Scientist: A methionine on one of the target's strands touches both helices of our 72-residue minibinder. The target is a suppressor of cytokine signaling protein from Megalocytivirus.

Target sequence: MCSSSAPPASSAQWRSDRFPLFSCKEDYNIIMDTARHLERSGFYWGPLGVEEAHRMLRTSALGSFLIRDSRQRDVLFTLSYHSVSGPMSVRIEYKEKQFSLAGSKRSFSSIFVLLDHYISAPQNILGAPYMKQAQTQ

Starting binder: SLEARLEFLWNNYRALIEEIRKVEAELRRLAGDRGEEYRRLEEELAELLIDAESLARAIRDAEREIARRRNQ

In silico complex, binder last:
């Protein structure tokens, strides 16, 4: 099951220097798969900083959200969204094969299940994703 | 509920304050060797501070709404 802490050198388009060494191959596979799906999602904004993310969200509908890289060493991704109190950012934590929002006890098998939960639940904070525009070509 | 939202916000805020203190301590440790890691930590701290301000505002808004409902 878990057999190695070192990721393969050639396996990522991600800034691998931004991710910690994984404790096992299964964690590496989960995170790399997540990154691949995020790249295709249209709402993953990569290295976008918090100030720009919040500026973009402030002029969008309440509940608009995007995923971006975290600046914190031990955190891979950050959810930024337009809350009733203005733009906010919350860390997405990964532990024991599960993803959760910081401050919540709920955990999920993928970031996408996590997002669906918060979009679908009553009095929830998320609405539509903030989509990147397609290239003109 | 408003109370559940406030609990979520406070949990997040307390975690951010703790992380800010850790990053500040590390910046002090590295002050004599301000290389790439020092600059990375400065960027992290700047983001943490913005996140904490956003959470503090949301907490204040939620507390005001709770007080408003109780005073009616």
């Amino acid at each position: 099951m878990c057999s190695s802490s070192a990721p393969p050198a050639s396996s990522a388009q991600w800034r691998s220097d931004r991710f910690p060494l994984f404790s096992c191959k299964e964690d590496y596979n989960i995170i790399m798969d997540t990154a691949r799906h995020l790249e295709r999602s249209g709402f993953y904004w990569g290295p976008l900083g918090v100030e720009e993310a919040h500026r973009m969200l402030r002029t969008s509908a309440l509940g608009s959200f995007l995923i971006r890289d975290s600046r914190q060493r031990d955190v891979l991704f950050t959810l930024s969204y337009h809350s009733v109190s203005g733009p906010m950012s919350v860390r997405i934590e990964y532990k024991e094969k599960q993803f959760s929002l910081a401050g919540s006890k709920r955990s999920f098998s993928s970031i996408f299940v996590l997002l669906d939960h918060y979009i679908s639940a009553p009095q929830n904070i998320l609405g539509a994703p903030y989509m990147k525009q397609a290239q003109t070509q | 509920s408003l109370e559940a939202r406030l609990e979520f916000l406070w949990n997040n805020y307390r975690a951010l304050i703790e992380e800010i203190r850790k990053v500040e301590a590390e910046l002090r440790r590295l002050a004599g060797d301000r290389g790439e890691e020092y600059r990375r930590l400065e960027e992290e701290l700047a983001e943490l501070l913005i996140d904490a301000e956003s959470l503090a505002r949301a907490i204040r808004d939620a507390e005001r709404e709770i007080a408003r409902r109780r005073n009616q």

Colleague: That methionine is the target's M88. Every structure and outcome here comes from computation, with nothing measured.

Scientist: Take F8->L/E44->K. Binder F8 rests against target V90, G103 and S104, and binder E44 against target R71 and Q72. Which binds more strongly, variant or start?

Colleague: The start, by far, in the prediction. The variant has no reliable pose. Losing an aromatic ring could hurt, as could putting lysine beside an arginine.

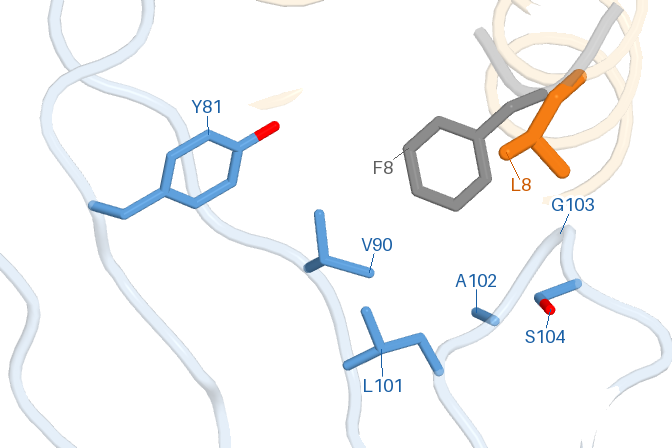
F8->L overlaid on the earlier pose near target V90, G103 and S104, with the old side chain gray, the new orange and target residues blue. These views use one predicted model apiece and draw its polar contacts as dashes; the description keeps to bonds found in a majority of the models.

Scientist: How does L9->V/A15->G bind? L9 touches target M88, and A15 grazes target R91.

Colleague: Far more weakly, as modelled. Neither new residue holds a contact. Valine probably falls short of M88, and glycine may loosen the first helix.

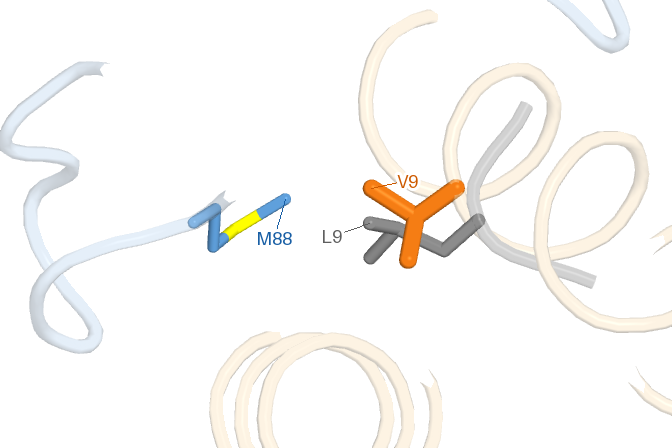
L9->V beside target M88.

Scientist: Does A15->L/I50->M favour binding? Besides A15 near target R91, this changes I50, which lies against target V50 and E51.

Colleague: It is predicted to disfavour it strongly. L15 reaches target A102 and M50 keeps both neighbours, so the contacts offer little explanation.

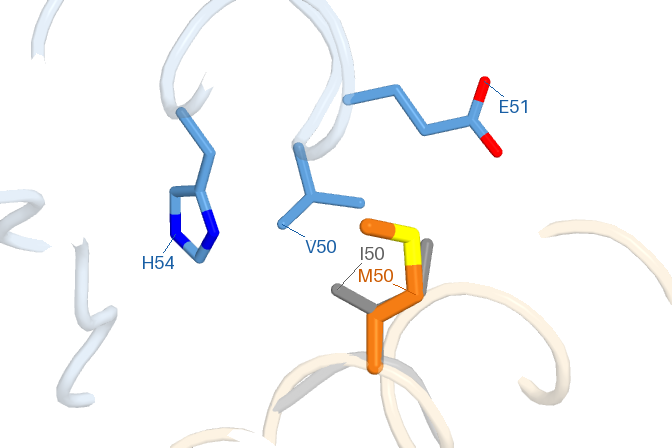
I50->M beside target V50, E51 and H54.

Scientist: Is the effect of A15->V/E44->D positive, negative or null? The old residues sit by target R91 and by R71 and Q72, respectively.

Colleague: Strongly negative for predicted affinity. V15 touches target A102, while D44 forms a salt bridge with R71 but leaves Q72. Binder F8 also slips off target V90 and G103, so the interface may have shifted.

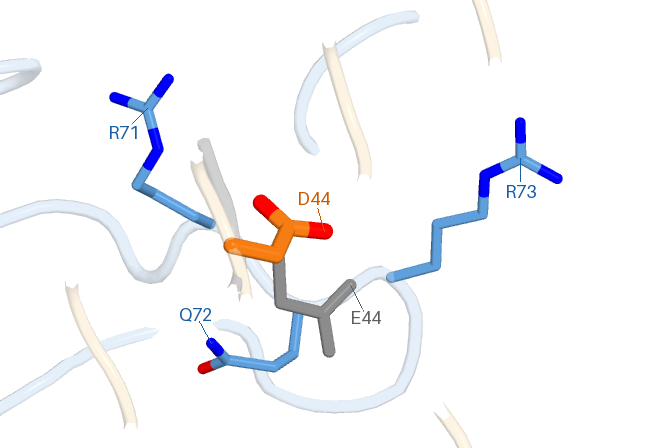
E44->D beside target R71, Q72 and R73.

Scientist: Is binding diminished in N11->Q/D51->Y? N11 hydrogen-bonds to the target's G103 backbone, and D51 skims target V50, H54, R68 and S89.

Colleague: Yes, in the model. Y51 settles against V50 and S89 and hydrogen-bonds to R68, but Q11 loses its backbone bond, as does binder N12. The tyrosine's gains may not cover those losses.

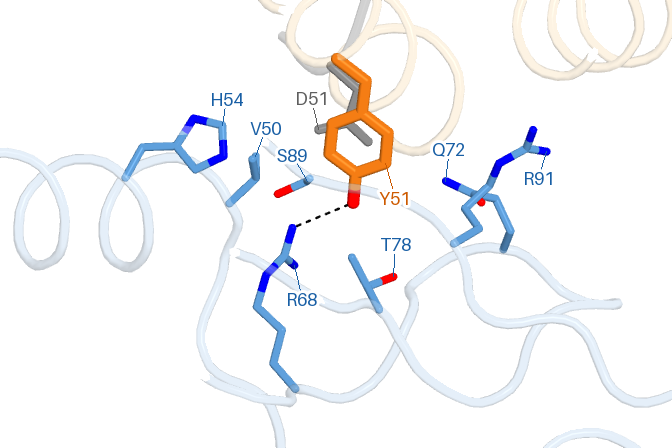
D51->Y among target V50, H54, R68 and S89.

Scientist: Would R5->H/N12->S make the binder better? R5 brushes target S83, V84 and S85. N12 touches target A102 and bonds to its backbone.

Colleague: Probably not; the prediction is worse. H5 has no lasting contact, and S12 keeps the bond without the packing. Both are shorter, which may leave the first helix less snug.

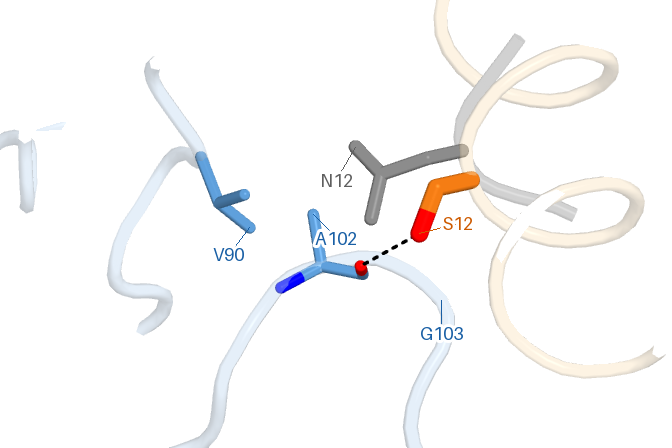
N12->S near target V90, A102 and G103.

Scientist: Rank A15->M/D61->N against the start. A15 is barely within reach of target R91, and D61 hydrogen-bonds to target S85.

Colleague: The start is predicted to bind far more strongly. M15 touches target A102, and N61 keeps the bond and adds packing on S85. Those contacts don't account for the drop.

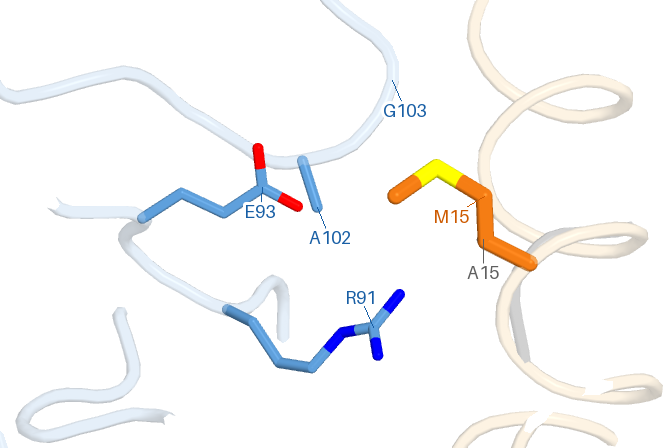
A15->M near target R91, E93 and A102.

Scientist: How does A15->Q/L55->A compare? A15 grazes target R91, and L55 leans on target M88.

Colleague: It is predicted to bind more tightly, and becomes the best design so far. Q15 hydrogen-bonds to R91, A55 hardly meets M88, and binder R57 gains a bond to the target's P87 backbone, though N12 leaves target A102. Glutamine may suit R91 better than the nonpolar residues tried, or alanine may let the helix settle closer.

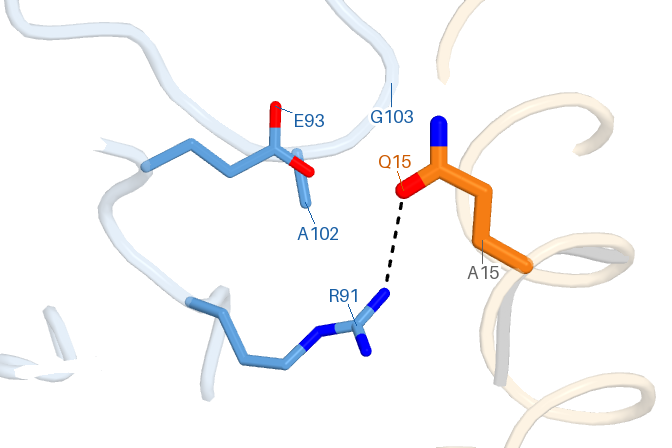
A15->Q near target R91, E93 and A102.

Scientist: With those edits kept, does I50->M/R57->I favour binding? I50 touches target V50 and E51, and R57 bonds to the backbone of target S85 and P87.

Colleague: It heavily disfavours it, by the prediction. M50 keeps its neighbours, but I57 only brushes S85. An isoleucine side chain cannot hydrogen-bond, which plausibly contributes.

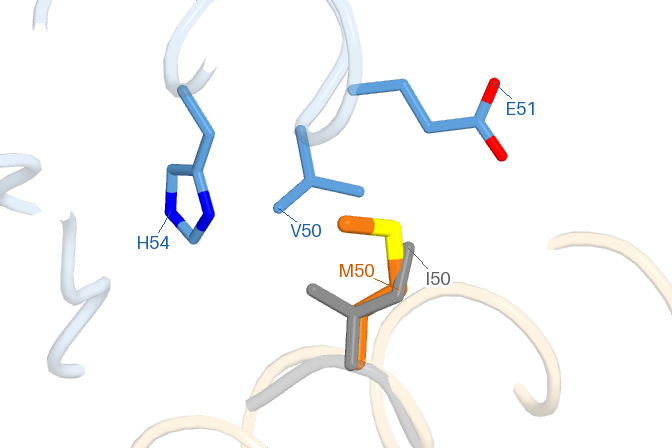
I50->M beside target V50, E51 and H54.

Scientist: What effect has I50->V/A58->L on affinity? I50 covers target V50 and E51, and A58 sits against target M88.

Colleague: A large negative one, as computed. The binder's new valine loses E51, while L58 spreads over target S83, S85 and M88. The smaller residue may leave a gap, or the larger may crowd the loop.

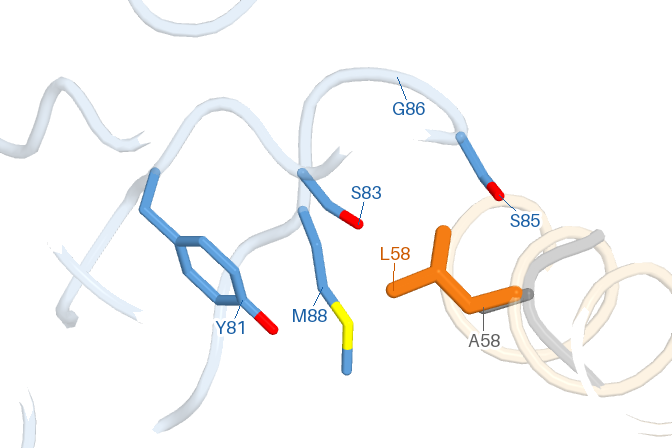
A58->L among target S83, S85 and M88.

Scientist: Is binding diminished in E44->D/L48->P? E44 touches target R71 and Q72 and here hydrogen-bonds to Q72, which L48 barely reaches.

Colleague: Yes, greatly, in the prediction. P48 still skims Q72, but D44 loses its contacts and binder E47 loses its salt bridge to R71. Proline probably distorts the second helix, and aspartate has less reach.

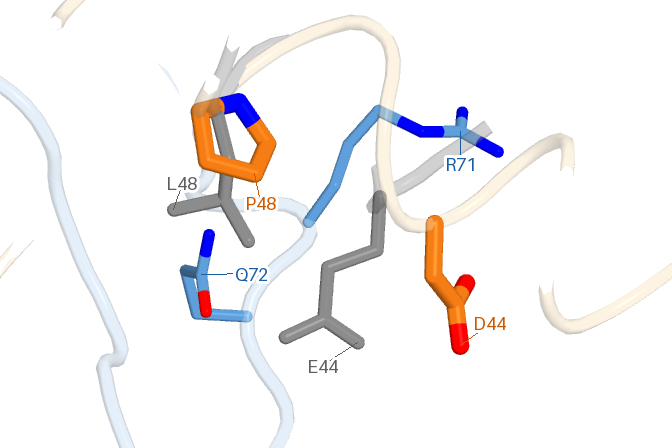
E44->D/L48->P near target R71 and Q72.

Scientist: Would N11->D/I50->D improve the binder? N11 bonds to the target's G103 backbone, and I50 rests on target V50 and E51.

Colleague: Probably not; it is predicted to be far worse, with no dependable pose. Aspartate lacks asparagine's amide donor at 11, and at 50 it would set a negative charge beside E51.

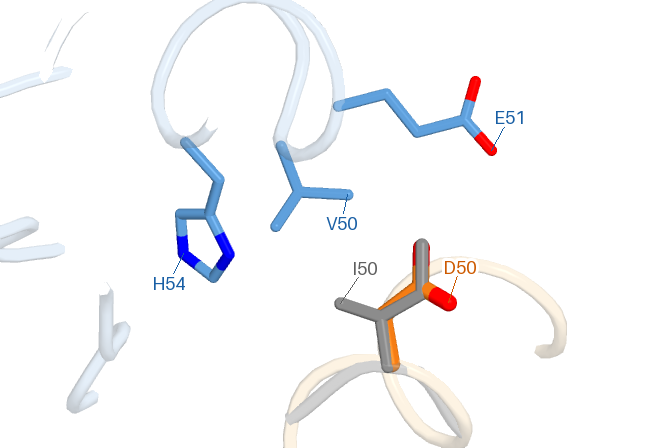
I50->D overlaid on the earlier pose near target V50, E51 and H54.

Scientist: Rank E19->R/R57->K against the best design so far. E19 hydrogen-bonds to target Q72, and R57 to the backbone of target S85 and P87.

Colleague: The variant appears stronger in the model, so both edits carry forward. R19 lies against Q72, and K57 keeps only the S85 bond. Both are long and polar, but these contacts don't explain the gain.

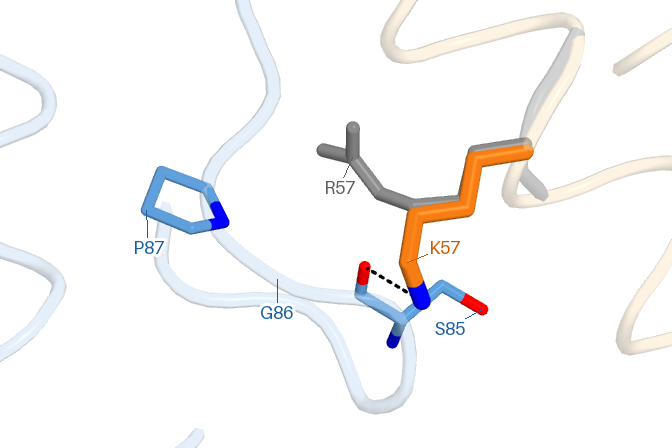
R57->K beside target S85, G86 and P87.

Scientist: How does R19->H/E37->Q bind? R19 touches target Q72, and E37 forms a salt bridge with target R73.

Colleague: More weakly than the best design so far, the model suggests. H19 only grazes target R91, and Q37 loses contact. Binder E26 pairs with R73 instead, perhaps too little to offset those losses.

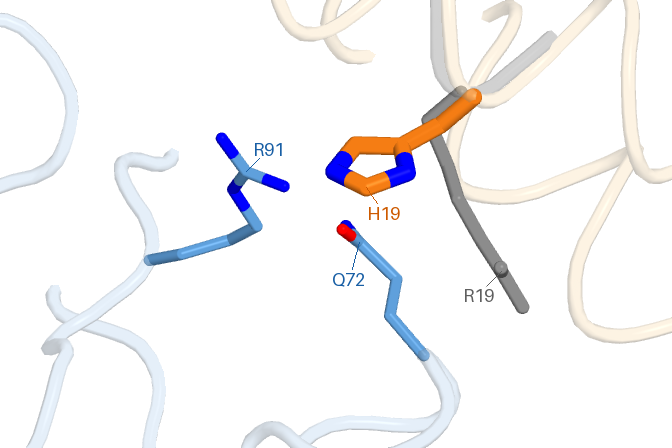
R19->H near target Q72 and R91.

Scientist: Does R19->M/I50->V favour binding? R19 lies against target Q72, and I50 against target V50 and E51.

Colleague: It is expected to disfavour it sharply. M19 touches Q72 and target R91, while the valine again loses E51. That recurring loss makes position 50 a suspect, though removing R19's charge could matter too.

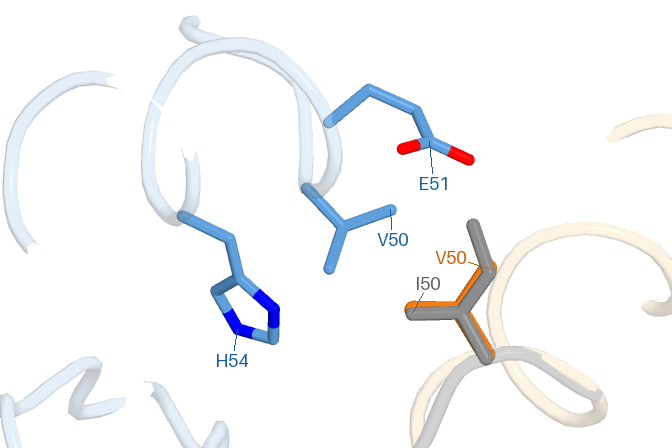
I50->V beside target V50, E51 and H54.

Scientist: Is E7->D/N12->Q positive, negative or null? E7 brushes target K105, and N12 bonds to the target's A102 backbone.

Colleague: Markedly negative for computed affinity. D7 loses contact, and Q12 trades its bond for packing on target V90. Binder F8 leaves V90 and L9 leaves target M88, so the longer amide may displace the first helix.

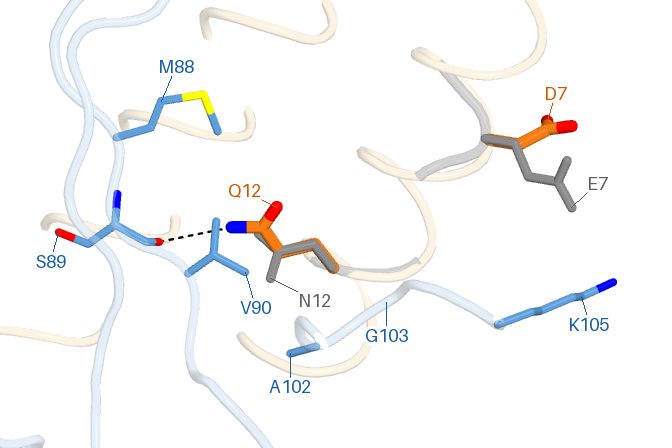
N12->Q/E7->D near target V90, A102 and K105.

Scientist: Which design is best overall?

Colleague: The one carrying A15->Q/L55->A/E19->R/R57->K. It has a confident modelled interface and is predicted to bind far better than the start.

Final sequence: SLEARLEFLWNNYRQLIERIRKVEAELRRLAGDRGEEYRRLEEELAELLIDAESAAKAIRDAEREIARRRNQ

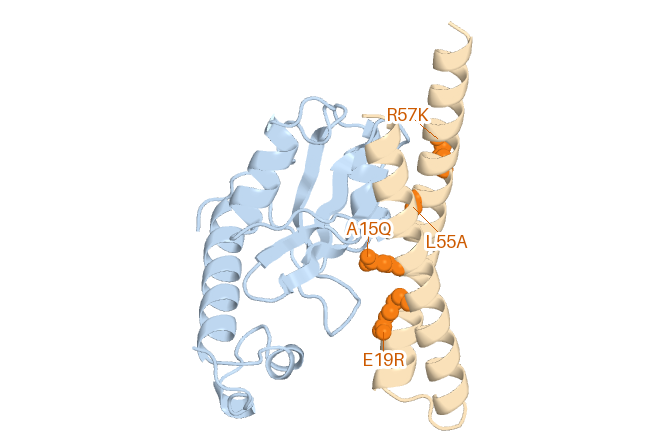
The final complex, with the target pale blue, the binder pale orange and side chains changed from the start as orange spheres.

Scientist: What does this target want from a binder?

Colleague: Edits always came in pairs, so single-position preferences are inferences. On the first helix, the predictions favour aromatic F8 against target V90, G103 and S104, and L9 on M88. They favour short amides, N11 and N12, bonding to the target's G103 and A102 backbone. Q15 ends up against target A102, its R91 bond appearing only in some models, and R19 reaches target Q72.

On the second helix, they favour glutamates facing the target's arginines: E37 at R73, E44 at R71, and E47 at R68 and R71. Binder I50 covers target V50 and E51, and every variant replacing it fares far worse. Small S54, A55 and A58 sit around target M88, while K57 and D61 hydrogen-bond to target S85.

The predictions argue against glycine or proline within the helices, nonpolar replacements at 15 or 57, shortening or reversing the charge of E44, and adding bulk at 58.